The starting design is an 84-residue helical minibinder set against indole-3-glycerol phosphate synthase from Reichenbachiella, an enzyme of tryptophan biosynthesis. Every structure and binding outcome here is computed, and none has been measured.

Target sequence: MNVLDKIVQTKKEEAAYQKSVISIDDLIKSSYFDRACHSTVANLESASPYGIISEFKRKSPSKGIINDKVDVAEVAKGYCQAGASAISILTDQDYFGGSIEDLQRARKHMTCPVLRKDFIIDEYQIYKTKAIGADLMLLIAAILTKEDIVKFTDLAHKLGLEVLLEIHNEEEFNEGYYDAVDILGVNNRDLKRFKTTIQNSIDLAKILPQDQLKISESGISSTKEMDILAAEGYKGFLIGEQFMKHVDPANELKKFMTTQWAQR

Starting binder sequence: GDDDMDSEEGKRLRRLLLEIARAEGVAITEEDIRDDIYGMKDPPGLDPEESARALVADKRRVAEMLAAMSQEELEYLDALLSNR

Computed backbone of the complex, before any changes:
């Protein structure tokens, strides 16, 4: 069983247990369920020259602890105040040390769109995503069938959520792309080749639909790289560790936005 | 939040979780404790001992899975969900 199969199985068990304790009906009755979602699409389209999705991440499986000394609510508020187009919050506890509470706390004190980063593999999780106050949810083409991507996107839209579909290569695009997704995310780590470069985003831009709003993820650390990718049609970039590795991640984003961005 | 961690019920839940984790030989972090205590407040209705046992069992399963993974597999998992 490969790593993907192991992760998917653990998330299926997690979702089944959570559903047995808190029903979809209970989620629909929750206080955030009827709230109008904030649009990441609108923010990316209005951002000049492009937008940043800033991710809060304490740790990862391969790197261990990146930063566990900062408060998610304060960082998310600071990211929003610095001008991020959306705030990405990991809710996977087992592998990434995120939580549902993190997202709820991040949501509570700011008005930027919130992306839920988790392994979404069941409809229950989509209702949960709405109920906890997210605005945008992640679908990962590497772990989903086209049928699931269509079904989950349509459900998310019925609930008012936007969808970020993440691909890593051309095969995932060809097999999983659904033109109703709101944002197409190109991850610069090719899962089959152990390589992280912006060249993946450059190459894919040549085959992706020109009218699809798209962002680039991973391995992006400079405005030069962002300018290259913007020329290829990318409207935004998802960045986490570059800011999270610092003692004050929100201040680092603010410095990035005011010094590097403004000089353009 | 922090108020929940400092309450008498929060302190009782912490002790329960730590007792079960020690008995099972499972390492847990302060964030794990905070998340479990917060989860008992929203959604309500979970039995505290059942919740603590579920958390500890899950941490054991994940620790065993991660211990069996190569650095290559761990980097693959990072790349699947994580961004820099």
């Amino acid at each position: 069983m490969n790593v993907l199969d192991k992760i998917v199985q653990t998330k299926k068990e997690e979702a089944a247990y959570q559903k047995s304790v808190i029903s979809i009906d209970d989620l629909i009755k929750s206080s955030y369920f009827d709230r109008a979602c904030h649009s990441t699409v609108a923010n990316l389209e209005s951002a000049s020259p492009y937008g940043i999705i800033s991710e809060f991440k304490r740790k990862s499986p391969s790197k261990g602890i990146i930063n566990d000394k900062v408060d998610v609510a304060e960082v998310a508020k600071g990211y929003c105040q610095a001008g991020a187009s959306a705030i990405s919050i990991l809710t996977d506890q087992d592998y990434f040390g995120g939580s549902i509470e993190d997202l709820q706390r991040a949501r509570k004190h700011m008005t930027c769109p919130v992306l839920r980063k988790d392994f979404i593999i069941d409809e229950y999780q989509i209702y949960k995503t709405k109920a906890i106050g997210a605005d945008l949810m992640l679908l990962i083409a590497a772990i989903l069938t086209k049928e699931d991507i269509v079904k989950f996107t349509d459900l998310a839209h019925k609930l008012g959520l936007e969808v970020l579909l993440e691909i890593h290569n051309e095969e995932e695009f060809n097999e999983g792309y659904y033109d109703a997704v709101d944002i197409l995310g190109v991850n610069n780590r090719d899962l089959k080749r152990f390589k992280t470069t912006i060249q993946n985003s450059i190459d894919l831009a040549k085959i992706l639909p020109q009218d699809q709003l798209k962002i680039s993820e991973s391995g992006i650390s400079s405005t030069k790289e962002m300018d290259i990718l913007a020329a290829e049609g990318y409207k935004g970039f998802l960045i986490g560790e570059q800011f999270m590795k610092h003692v004050d991640p929100a201040n680092e984003l603010k410095k990035f936005m005011t010094t590097q961005w403004a000089q353009r | 939040g922090d108020d929940d961690m400092d309450s008498e019920e929060g302190k009782r839940l912490r002790r329960l979780l730590l007792e079960i984790a020690r008995a099972e030989g499972v390492a847990i972090t302060e964030e794990d404790i905070r998340d479990d205590i917060y989860g008992m407040k929203d959604p309500p209705g979970l039995d505290p001992e059942e919740s603590a046992r579920a958390l500890v069992a899950d941490k054991r399963r994940v620790a065993e899975m991660l211990a069996a993974m190569s650095q290559e597999e761990l980097e693959y998992l990072d790349a699947l969900l994580s961004n820099r």

The binder's fourth helix lays Tyr76, Leu77, Leu80 and Leu81 on a largely hydrophobic target surface that includes Val3, Leu4, Ile7, Tyr95, Phe96 and Phe119. Its short C-terminal tail runs on toward target Lys57, Lys63 and Arg189. The third helix crosses target Asp94 and Tyr95, while the second approaches target Gln93 and Glu101.

## Candidate 1: Leu80 to Phe

Modelling Leu80 to Phe suggests poorer binding to the target. The leucine rests against target Leu4 and Phe119, but with phenylalanine the binder cannot be placed reliably. Both side chains are hydrophobic, so the likely trouble is fitting a larger, rigid ring. Leu80 stays.

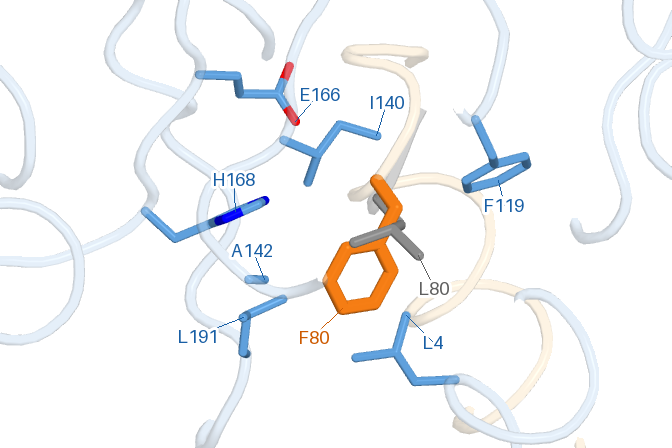
Binder Leu80 to Phe, with the old side chain in gray, the new one in orange and target residues, including Leu4 and Phe119, in blue. The close-ups each come from a single predicted structure, whose polar contacts are dashed; the text goes by what most predictions agree on, which may be fewer bonds.

## Candidate 2: Pro44 to Phe

When Pro44 to Phe is introduced into the starting design, predicted binding holds steady. Neither residue makes a consistent target contact from this binder loop, so the ring appears to have nothing to bury itself against. The mutation is not kept.

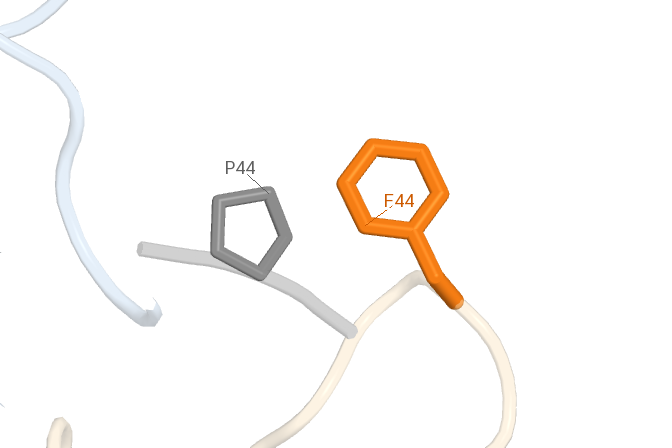
Binder Pro44 to Phe, with the old binder laid onto the new pose and no target residue near enough to draw.

## Candidate 3: Leu77 to Val and Ser82 to Trp

Under Leu77 to Val and Ser82 to Trp, expected affinity goes down. Leu77 normally sits among target Ile7, Pro61 and Tyr95, while Ser82 hydrogen-bonds to target Lys57 and touches Phe96. The double mutant has no dependable bound structure. Valine may be too short or tryptophan too bulky, but the two effects cannot be separated, and neither mutation is kept.

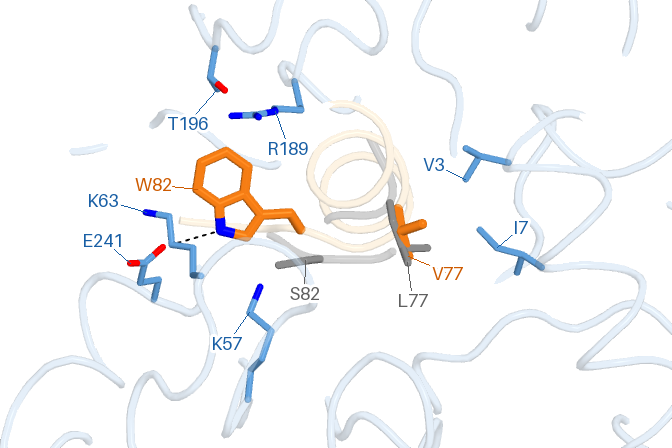
Binder Leu77 to Val and Ser82 to Trp, with target residues including Val3, Ile7, Lys57 and Arg189.

## Candidate 4: Pro44 to Phe and Tyr76 to Met

Modelling Pro44 to Phe together with Tyr76 to Met suggests essentially unchanged binding. Phe44 only grazes target Val21 and Asp26. Met76 keeps the tyrosine's contacts with target Val3 and Leu4 but loses Leu191, and binder Asp35 picks up target Ser99. Since Phe44 is neutral alone, position 76 seems to tolerate a flexible hydrophobic side chain in place of the ring. The starting design remains the best design so far.

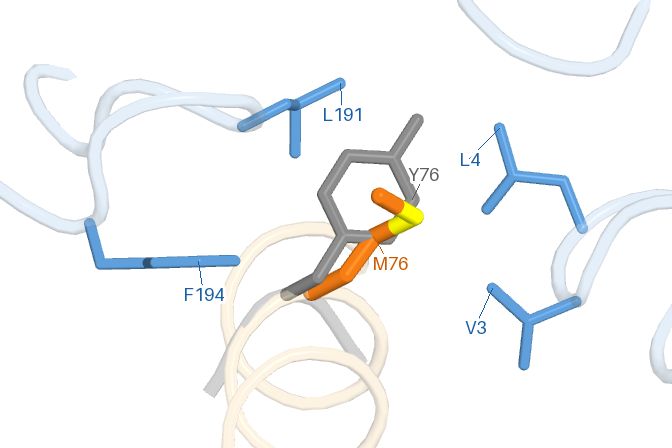
Binder Tyr76 to Met, with target Val3, Leu4, Leu191 and Phe194.

## Candidate 5: Leu81 to Asp and Asn83 to Ala

When Leu81 to Asp and Asn83 to Ala are introduced, computed binding declines. Leu81 lies among target Leu90, Phe96, Lys117, Asp118 and Phe119, and the Asn83 backbone hydrogen-bonds to target Lys57. With both replaced, the binder's placement becomes uncertain. Burying a carboxylate against aromatic rings is plausibly costly, though the alanine may share the blame. Both are dropped.

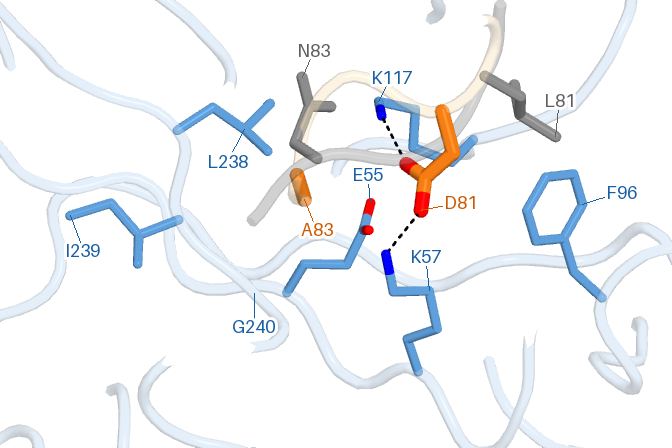
Binder Leu81 to Asp and Asn83 to Ala, with target residues including Glu55, Lys57, Phe96 and Lys117.

## Candidate 6: Ala79 to Gln

With Ala79 to Gln, predicted affinity stays about the same. This fourth-helix position keeps its contact with target Arg189 and its backbone hydrogen bond to Asn187, while trading a backbone bond to target His168 for a hydrogen bond to Ser218. Binder Asp35 also meets target Gln93. The exchange looks roughly even, and Ala79 stays.

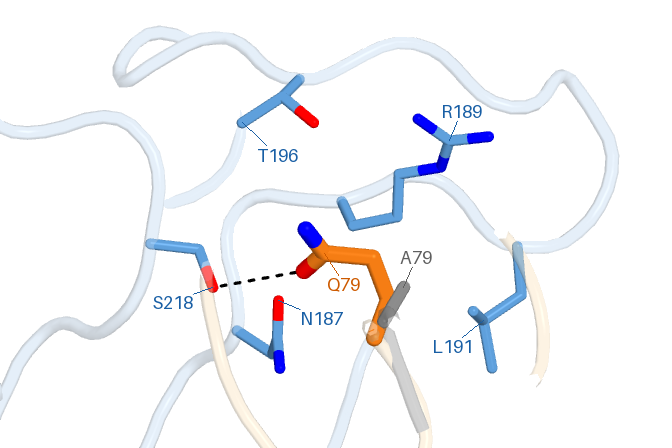
Binder Ala79 to Gln, with target residues including Asn187, Arg189 and Ser218.

## Candidate 7: Asp42 to Arg and Arg84 to Glu

The calculation for Asp42 to Arg with Arg84 to Glu suggests better binding. Position 42, in the second helix, has no consistent target contact before or after. Arg84 puts a positive charge near target Lys63 and Arg189, whereas Glu84 settles against target Thr196 and Ser218, its backbone bonding to Ser218 and to the main chain of Glu241 and Gln242. Binder Asn83 gains a main-chain bond to target Glu241 too.

Relief of repulsion at the tail is the natural reading, although this pair does not isolate it. Both mutations are carried forward.

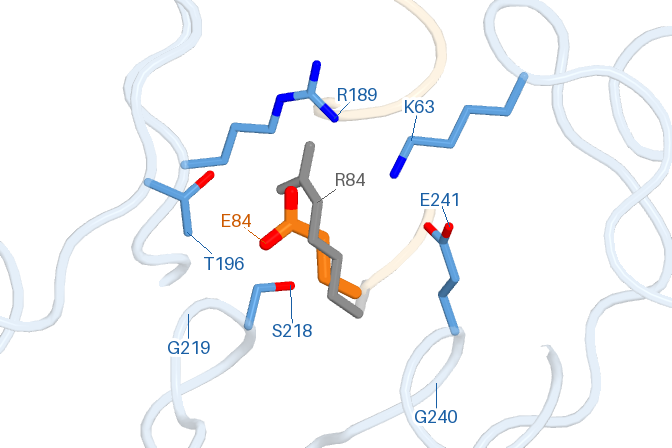
Binder Arg84 to Glu, with target residues including Lys63, Arg189, Ser218 and Glu241.

## Candidate 8: Asp58 to Met

When Asp58 to Met enters the best design so far, predicted binding improves. The aspartate, on the third helix, sits close to the like charge of target Asp94. Methionine instead lies against target Glu13 and Tyr17, so it probably both removes a repulsion and buries some surface. Binder Val62 and Met65 also reach target Thr10, and binder Arg42 meets target Val21. Met58 is kept.

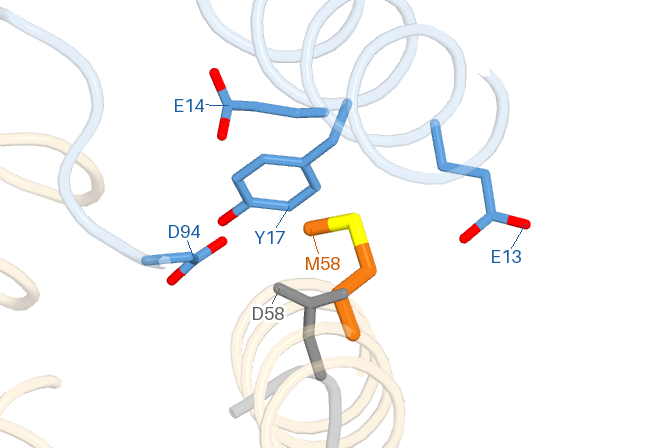
Binder Asp58 to Met, with target Glu13, Glu14, Tyr17 and Asp94.

## Candidate 9: Gly39 to Leu

Under Gly39 to Leu, modelled affinity goes up. Glycine offers no lasting contact from the second helix, while leucine reaches target Gln18, Val21 and Ile22. Covering that partly nonpolar patch likely helps, as may leucine's greater preference for a helix. Elsewhere, binder Asp32 forms a salt bridge with target Lys59, and binder Arg34 touches target Glu101 while nearing the like charge of target Arg58. Leu39 is carried forward.

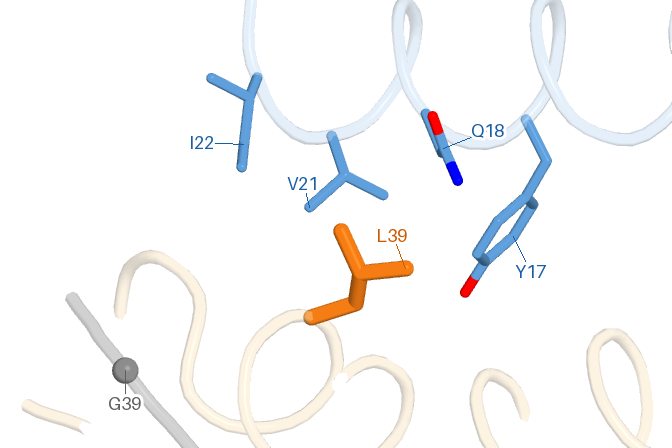
Binder Gly39 to Leu, with the old binder laid onto the new pose beside target Tyr17, Gln18, Val21 and Ile22.

## Candidate 10: Glu84 to Val

Modelling Glu84 to Val suggests poorer binding. Glutamate lies against target Arg189 and Ser218, with backbone bonds to Ser218, Glu241 and Gln242; valine touches only target Thr196. The neighbouring tail contacts shift, and binder Asp32 loses its salt bridge. Neither arginine nor valine supports those backbone bonds, so an acidic side chain may help seat the terminus in these basic surroundings. Glu84 stays.

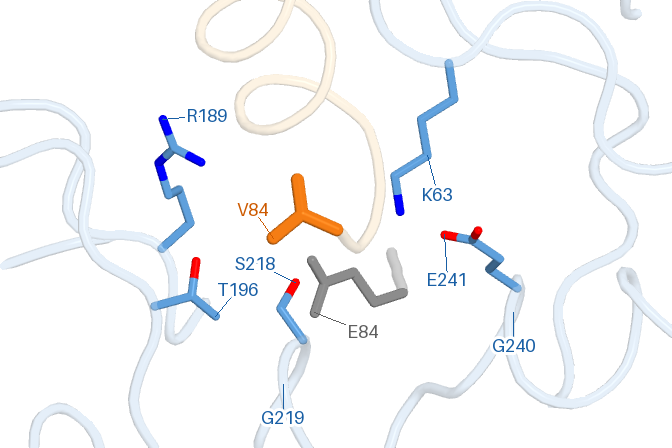
Binder Glu84 to Val, with target residues including Arg189, Thr196, Ser218 and Glu241.

## Candidate 11: Met69 to Trp

When Met69 to Trp is introduced, expected binding declines. From the loop before the fourth helix, methionine just brushes target Val3, whereas tryptophan presses on Val3, Lys6 and Tyr95. Some packing appears elsewhere too, but binder Asp32, Arg34 and Asp35 lose polar links to target Lys59, Asp102 and Gln93, respectively. The large ring may shift the binder enough to cost more than it adds. Met69 is retained.

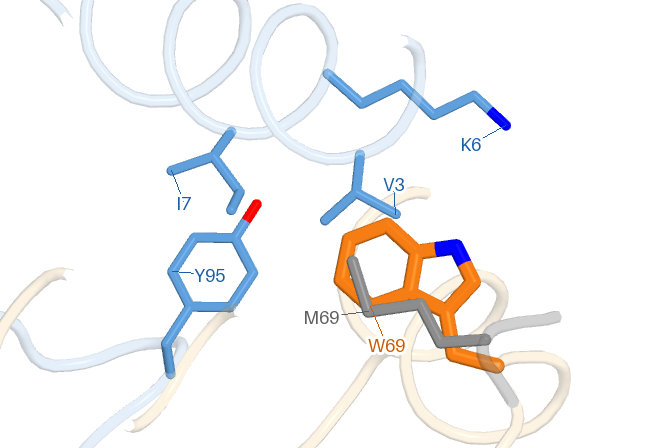
Binder Met69 to Trp, with target Val3, Lys6, Ile7 and Tyr95.

## Candidate 12: Leu81 to Thr

Under Leu81 to Thr, computed affinity falls. Threonine preserves the backbone bond to target Lys117 and touches Phe119 and Leu138, but gives up the leucine's packing against target Leu90, Phe96, Lys117 and Asp118. Binder Asn83 also loses bonds to target Glu55 and Lys117. A short polar side chain seems to underfill this pocket, which would fit the earlier aspartate as well. Leu81 stays.

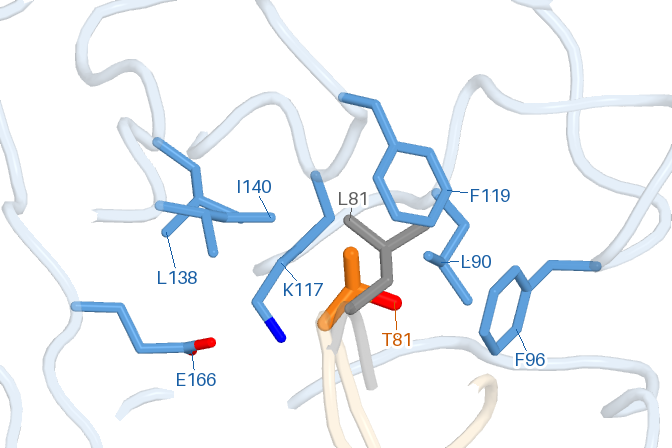
Binder Leu81 to Thr, with target residues including Leu90, Phe96, Phe119 and Leu138.

## Candidate 13: Asn83 to Gln

The calculation for Asn83 to Gln points to weaker binding. By now the asparagine hydrogen-bonds to target Lys117, Glu217 and Ser218, with its backbone held by Glu55, Lys57 and Glu241. Glutamine keeps most of this and adds packing against target Glu55 and Glu217, but loses the bond to Lys117. Its extra methylene probably fits this polar network less well, and Asn83 is retained.

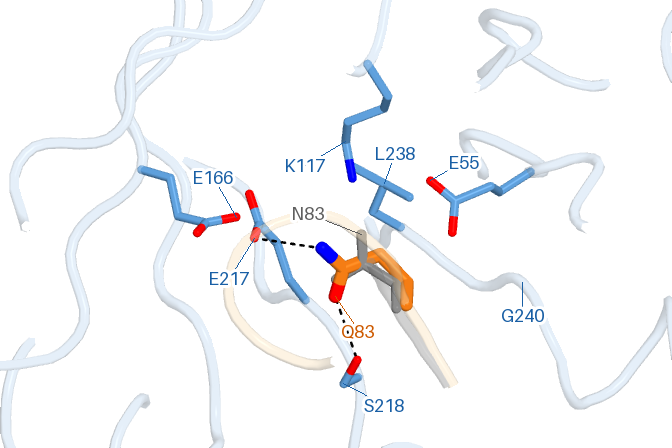
Binder Asn83 to Gln, with target residues including Glu55, Lys117, Glu217 and Ser218.

## Candidate 14: Pro43 to Gln

When Pro43 to Gln goes into the best design so far, modelled binding improves. Just past the second helix, proline has no regular partner, while glutamine hydrogen-bonds to target Tyr17 and leans on Val21. Farther away, binder Glu84 gains a salt bridge and Glu75 a backbone bond to target Arg189, though binder Arg34, Arg42 and Ala54 shed some packing. The benefit could come from the amide or from a freer loop letting the binder resettle. Gln43 is kept.

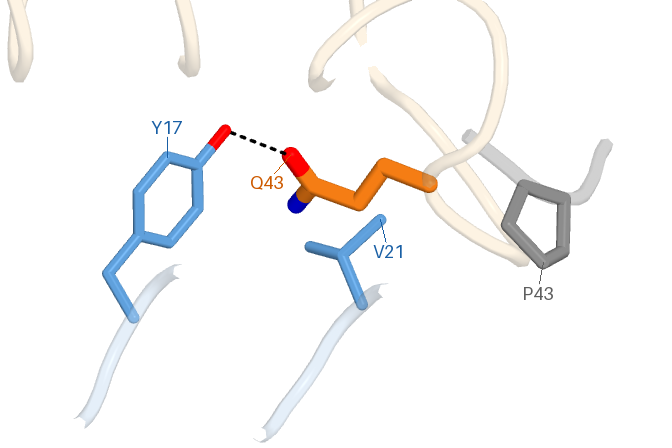
Binder Pro43 to Gln, with the old binder laid onto the new pose beside target Tyr17 and Val21.

## Candidate 15: Asp36 to Phe

With Asp36 to Phe, predicted affinity rises. The aspartate, in the second helix, hydrogen-bonds to target Gln93, and the phenylalanine merely skims target Tyr17, so its own contacts do not explain the gain. The helix may be repositioning: binder Thr29 and Glu31 now bond to target Gln93, and Glu31 also to the backbone of target Ile100. Binder Arg34 no longer sits near target Arg58, while binder Asp32 loses its links to target Lys59 and Gln93. Phe36 is carried forward.

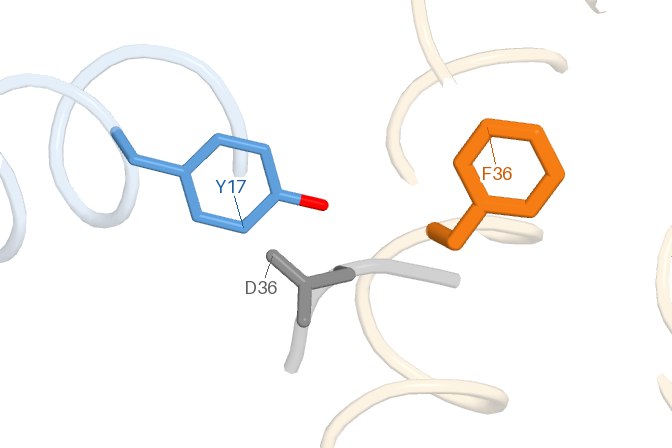
Binder Asp36 to Phe, with the old binder laid onto the new pose beside target Tyr17.

## Candidate 16: Leu74 to Arg

Modelling Leu74 to Arg suggests little change in binding. From the fourth helix, both side chains lie along target Pro61 and Ser62, and arginine adds a hydrogen bond to the Pro61 backbone. Its aliphatic stem presumably stands in for leucine, while the new bond may do little more than replace one to water. Leu74 stays.

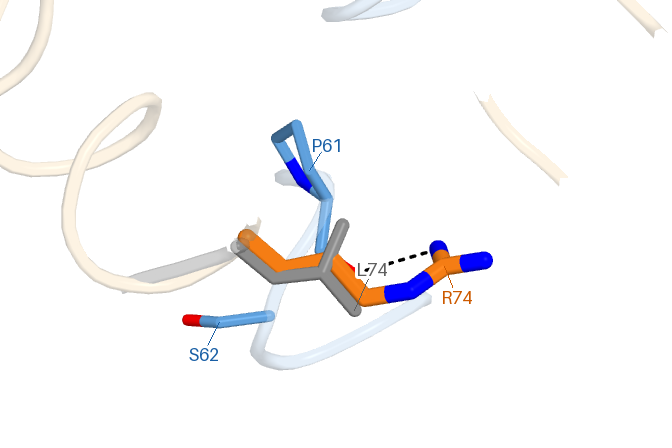
Binder Leu74 to Arg, with target Pro61 and Ser62.

## The resulting design

The best design overall is candidate 15, which is predicted to bind far better than the start. It carries Asp36 to Phe, Gly39 to Leu, Asp42 to Arg, Pro43 to Gln, Asp58 to Met and Arg84 to Glu. Its interface is modelled with confidence, and in it binder Arg42 forms a salt bridge with target Asp26, while binder Gln43 bonds to the backbone of target Ser20.

Final binder sequence: GDDDMDSEEGKRLRRLLLEIARAEGVAITEEDIRDFIYLMKRQPGLDPEESARALVAMKRRVAEMLAAMSQEELEYLDALLSNE

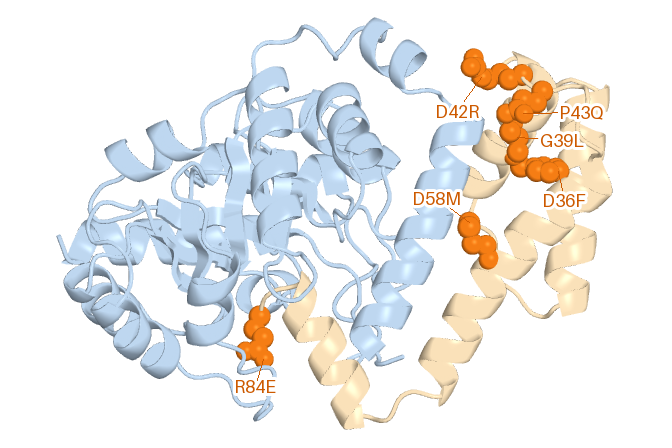
The whole final complex, with the target in pale blue, the binder in pale orange and the side chains that differ from the start as orange spheres.

## What this target wants

The predictions favor a hydrophobic anchor on the binder's fourth helix, with leucines at 80 and 81 against target Leu4, Leu90, Phe96 and Phe119. Binder Leu77 probably belongs to this anchor, though it is never changed alone. Positions 74, 76 and 79 are more forgiving of the substitutions tried.

In the tail, the models prefer a close polar fit: asparagine at 83 for target Lys117, Glu217 and Ser218, and glutamate at 84 beside target Arg189. They also reward covering the target helix around Tyr17 and Val21, with hydrophobic side chains at binder positions 39 and 58 and glutamine at 43. Phenylalanine is favored over aspartate at 36, perhaps indirectly.

The predictions argue against like charges facing target Asp94 or Arg189, short polar residues at binder position 81, a longer amide at 83, and bulky rings at 69 or 80. Added local contact is not enough by itself, especially when polar bonds are lost in exchange.